The target is a putative mitochondrial transcription termination factor from Helianthus annuus.

Target sequence: MRFLQDVGFSVVESRRVCGRFPAIFGYGIENNLRPKYFYLVRDMKRDGREEVNKFPQYFGFSLEKRIKVRHLHLKMRNVDREVPLNRMLLWSDQRFYKKWK

Starting binder: MKVVDLFRRIADAYRNGEISEMIAYQLVSTLLQVYLGVSAYEAAEKGAKFVAAAFGDKAFAEFAEKFEDYEVSDEVLEDLDDFAEYLKKQEQ

All structures and binding outcomes here are computed predictions, not laboratory measurements.

## Variant 1

Does editing the binder from D to L at position 82 and F to M at position 83 strengthen or weaken it?

It is predicted to be far weaker, so the starting design remains the current lead. In binder helix 5, D82 forms a salt bridge with target R95 and a hydrogen bond to the S62-distal backbone at S92, while binder F83 rests against target Q57, F61 and L90. Leucine cannot supply those polar bonds, but the variant has no reliable pose to show which edit matters.

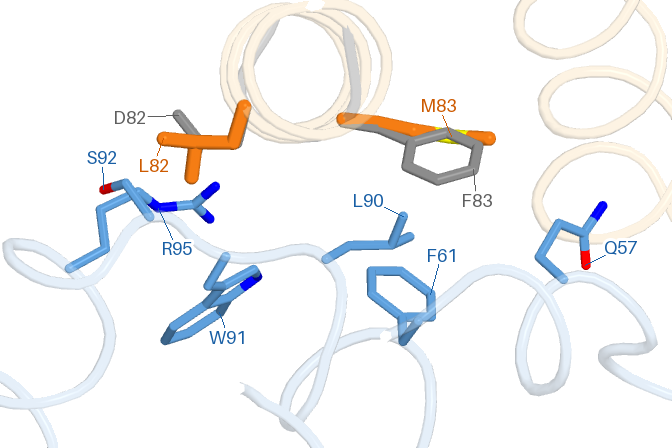
D to L at position 82 and F to M at position 83, overlaid on the earlier pose, with old side chains gray, new ones orange, and target residues including F61 and R95 blue. Each close-up shows one of several predicted models, with close polar atoms joined by dashes; a bond that most other predictions lack is treated as absent in the text.

## Variant 2

With Y to H at position 41 and F to M at position 83, does the binder hold on differently?

Yes, its predicted hold drops sharply, and its placement becomes uncertain. Binder Y41 only grazes target R16, so losing the well-packed ring at 83 seems the likelier cause.

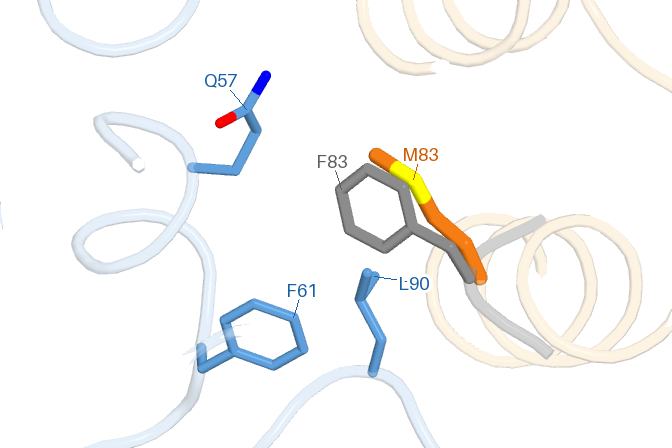
F to M at position 83, beside target Q57, F61 and L90.

## Variant 3

Is S to W at position 29, with F to I at position 83, predicted to improve on the current lead?

No, it is a large step backward, with no dependable pose. Binder S29 has no stable target partner, and tryptophan adds considerable bulk there. Branched isoleucine may also fit poorly where the flat ring of F83 lies.

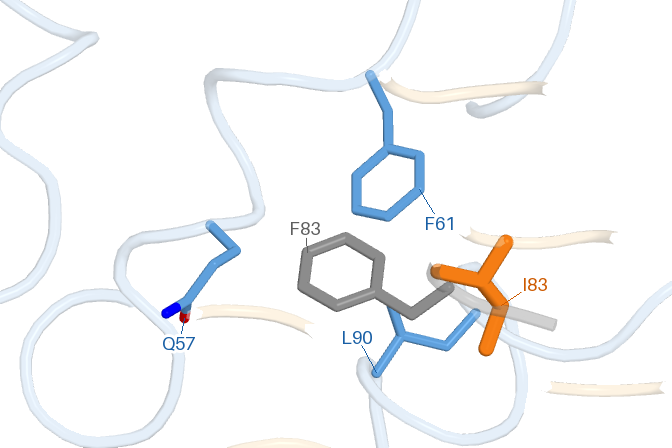
F to I at position 83, near target Q57, F61 and L90.

## Variant 4

Is the binder stronger or weaker with Y to D at position 25 and D to E at position 79?

Far weaker, by prediction, and no clear pose emerges. In the current lead, Y25 lies against target R20, while D79 hydrogen-bonds to target W91 and pairs with R95. Aspartate removes the ring, and glutamate keeps the charge but may reach too far.

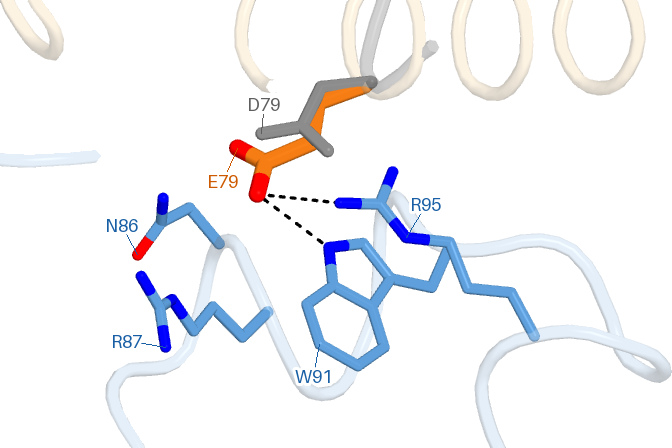
D to E at position 79, with target N86, R87, W91 and R95.

## Variant 5

If we swap A to E at position 48 and E to T at position 78, does the hold change?

Yes, the modelled hold improves, and both edits enter the current lead. Binder T78 still touches target R95 but gives up the salt bridge, and binder E75 loses its bridge to target R87. Position 48 has no lasting contact before or after. These contacts do not explain the gain.

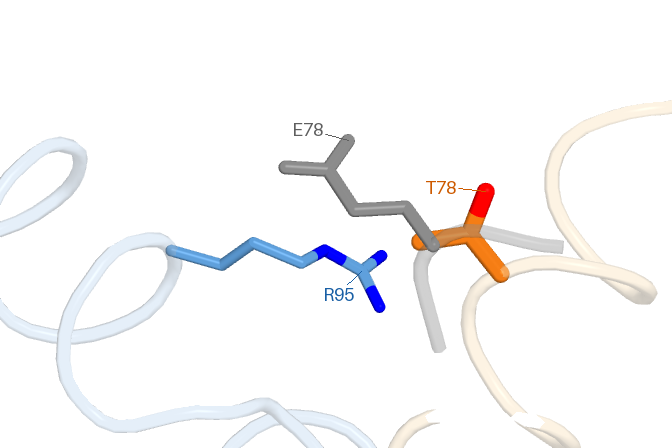
E to T at position 78, beside target R95.

## Variant 6

Do Q to T at position 33 and A to L at position 64 improve predicted binding?

Yes, and both are carried forward. Binder T33 stays against target P56, though glutamine's hydrogen bond to the target N53 backbone disappears. Position 64 has no steady target contact either way. Elsewhere, binder S29 gains a hydrogen bond to target Q57, and binder Y41 and E48 settle against target R16 and R20, respectively. The shorter threonine may allow closer seating, although neither edit is tested alone.

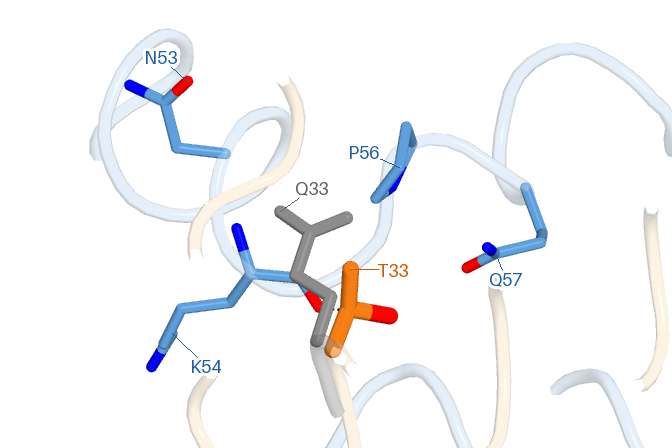
Q to T at position 33, among target N53, K54, P56 and Q57.

## Variant 7

Which describes Y to T at position 35 with E to L at position 75: a stronger binder or a weaker one?

A much weaker one is predicted, without a trustworthy pose. Binder Y35 only brushes target N86 and L90, whereas binder E75 pairs with target R95. Losing that charge may hurt, as may removing a ring that could support the binder's fold.

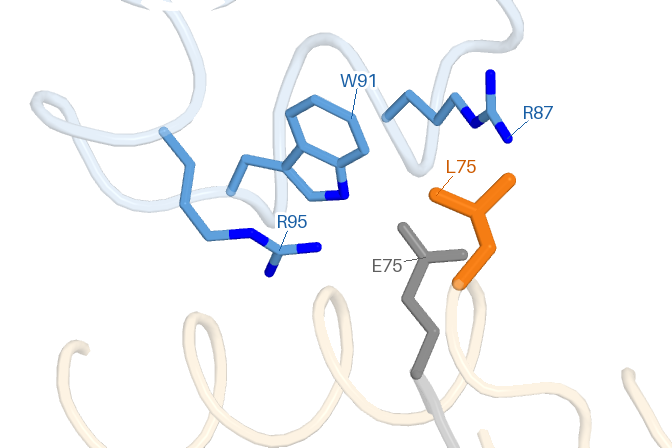
E to L at position 75, overlaid on the earlier pose near target R87, W91 and R95.

## Variant 8

Does the grip change with T to W at position 33 and F to W at position 83?

Yes, the computed grip is far poorer. Binder W33 keeps target P56 and adds packing and a backbone hydrogen bond at N53, while W83 retains the partners of F83. However, binder S29 loses its bond to target Q57. The larger rings may disturb the fit despite touching the target.

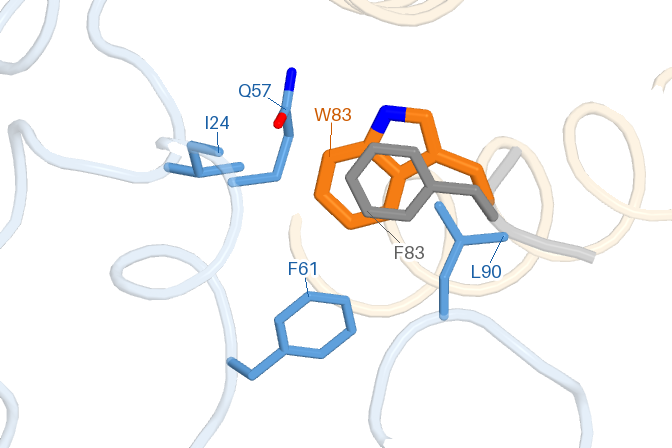
F to W at position 83, with target I24, Q57, F61 and L90.

## Variant 9

Would Y to V at position 25 and Y to F at position 86 improve on the current lead?

No, they are a predicted step backward. Binder V25 still meets target R20. Binder F86 keeps target F61 but loses R66 and, lacking a hydroxyl, the hydrogen bond to the S62 backbone. The bond from binder S29 to target Q57 also goes. These losses may outweigh the restored salt bridge from binder E75 to target R87.

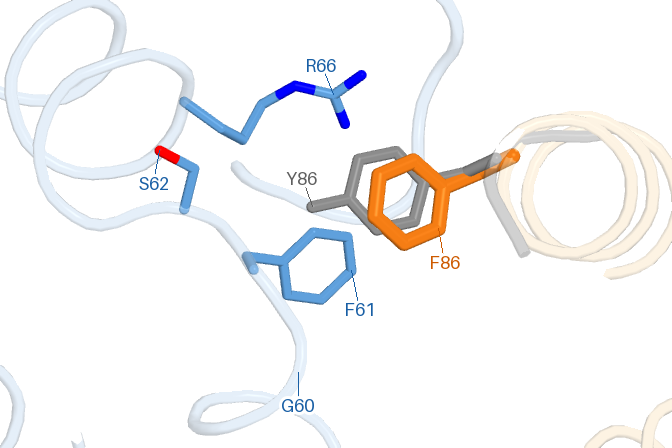
Y to F at position 86, beside target G60, F61, S62 and R66.

## Variant 10

Do Y to W at position 25 and Y to F at position 35 make binding stronger or weaker?

Much weaker, in the prediction. Binder W25 extends beyond target R20 to F21 and P22, and position 35 still skims target N86 and L90. Binder S29 again loses target Q57, which may contribute, but the contacts poorly explain so large a drop.

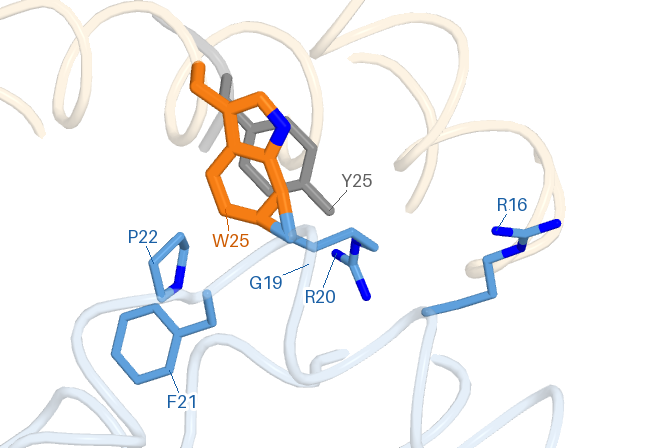
Y to W at position 25, near target R20, F21 and P22.

## Variant 11

With Q to V at position 26 and F to Q at position 83, is the target held any differently?

Yes, the predicted hold is far worse, and the pose is unresolved. Binder Q26 makes only glancing contact with target R20, F21 and Q57. The stronger suspect is polar glutamine replacing the ring that faces hydrophobic target F61 and L90.

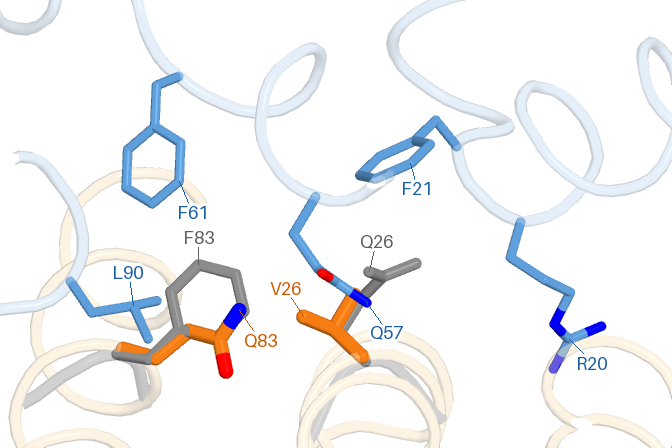
Q to V at position 26 and F to Q at position 83, overlaid on the earlier pose with target R20, F21, Q57, F61 and L90.

## Variant 12

Is Q to E at position 26, with Y to Q at position 86, an improvement?

No, predicted binding falls steeply. The binder adopts a different pose, with E26 hydrogen-bonding to target N86 and W91. Binder Q86 leaves target F61, S62 and R66 and merely grazes K54. Losing the tyrosine may remove an anchor.

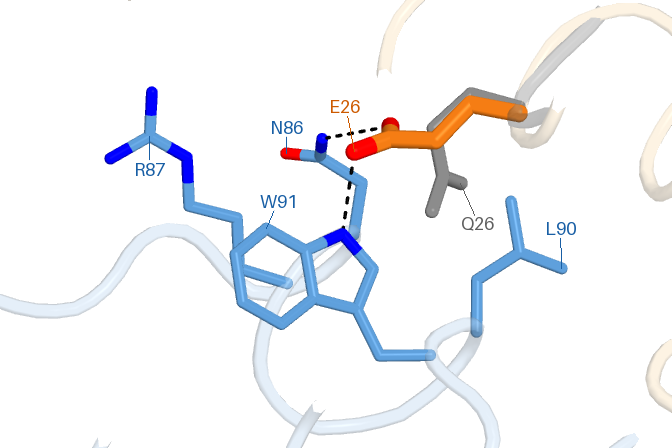
Q to E at position 26, with the old binder overlaid on the new pose near target N86, R87, L90 and W91.

## Variant 13

Is a variant with Y to F at position 41 and Y to F at position 86 stronger or weaker?

It is predicted to be weaker. Binder F41 keeps target V12 and R16, and binder F86 keeps target F61 and R66. Binder M22 and E75 even gain contacts with target R20 and R87, respectively. Both F86 variants lose the bond to the target S62 backbone, suggesting that the hydroxyl matters.

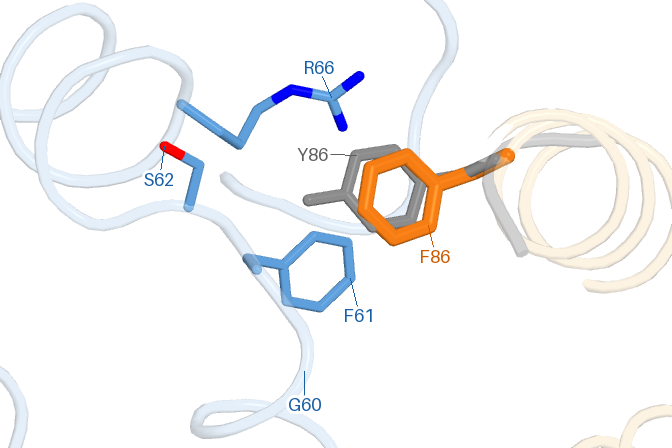
Y to F at position 86, with target G60, F61, S62 and R66.

## Variant 14

If we swap S to N at position 29 and T to H at position 30, does the grip change?

Yes, the modelled grip loosens greatly. Both positions leave target Q57, with binder N29 hydrogen-bonding to target R20 and binder H30 to target N86. The pose shifts, parting binder V34 from target F55 and N86, and binder Y41 from target V12. Larger side chains may not fit around Q57.

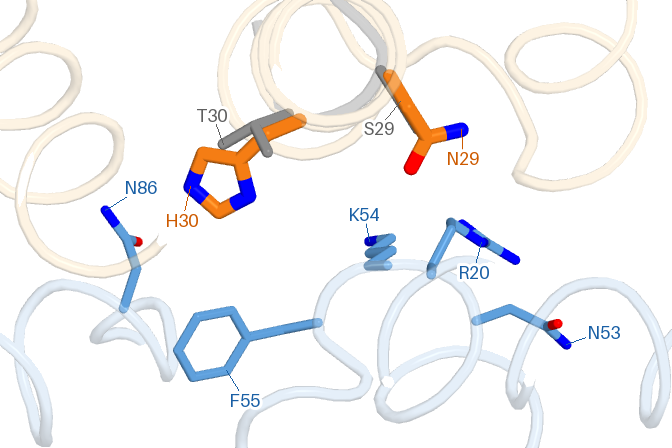
S to N at position 29 and T to H at position 30, with the old binder overlaid on the new pose near target R20, F55 and N86.

## Variant 15

Are Y to E at position 25 and V to T at position 51 predicted to improve binding?

No, they bring a large setback and leave the pose uncertain. In the current lead, Y25 leans on target R20, which binder V51 scarcely reaches. An opposite charge may be no substitute for ring packing, though polar threonine could also unsettle helix 3.

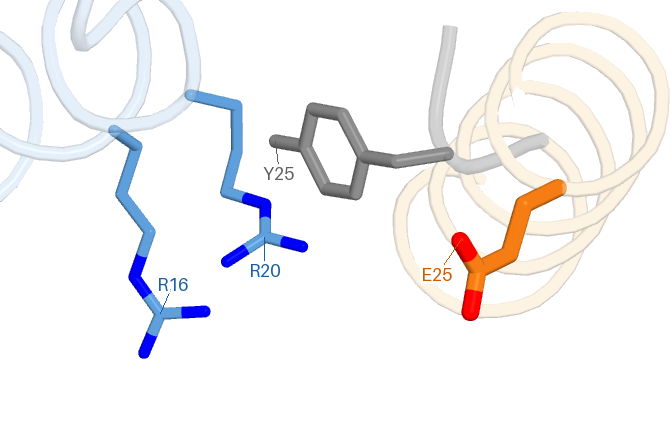
Y to E at position 25, overlaid on the earlier pose beside target R16 and R20.

## Variant 16

Do Y to L at position 41 and E to Y at position 48 give a stronger binder or a weaker one?

A stronger one is predicted, and both edits are kept. In helix 3, L41 retains target R16 and trades V12 for E13. Binder Y48 lies against target R20 without the salt bridge that E48 makes. An aromatic ring can suit arginine's flat charged group, but either edit could supply the gain.

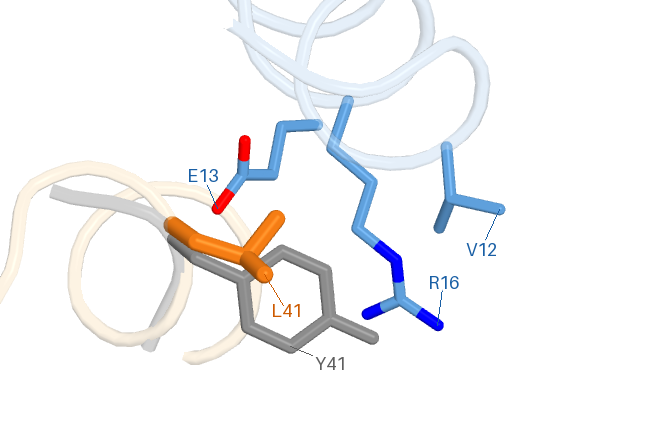
Y to L at position 41, beside target V12, E13 and R16.

## What the target wants

The best design overall is variant 16, predicted to bind far better than the start: MKVVDLFRRIADAYRNGEISEMIAYQLVSTLLTVYLGVSALEAAEKGYKFVAAAFGDKAFAEFLEKFEDYEVSDEVLTDLDDFAEYLKKQEQ

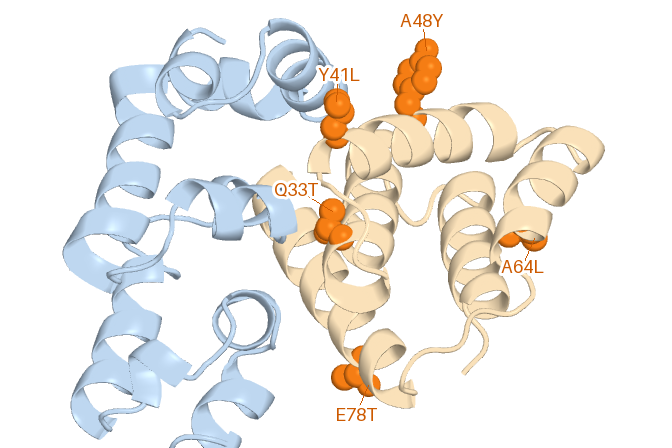
The final complex, with the target pale blue, the binder pale orange, and side chains that differ from the start as orange spheres.

In binder helix 5, the predictions favor acidic E75, D79 and D82 around target R95, with neutral threonine acceptable at 78. They also favor F83 against target Q57, F61 and L90, and Y86, whose hydroxyl can reach the target S62 backbone.

In helix 2, they favor compact side chains: S29 and T30 at target Q57, T33 at target P56, and V34 at target F55 and N86. In helix 3, they favor hydrophobic L41 and acidic E45 at target R16, aromatic Y48 at target R20, and the backbone of A40 bonded to target N53.

The predictions argue against replacing binder Y25, F83 or Y86, enlarging positions 29 and 30, or removing the charges at 75 and 82. Because the edits come in pairs, each of these single-position lessons remains an inference.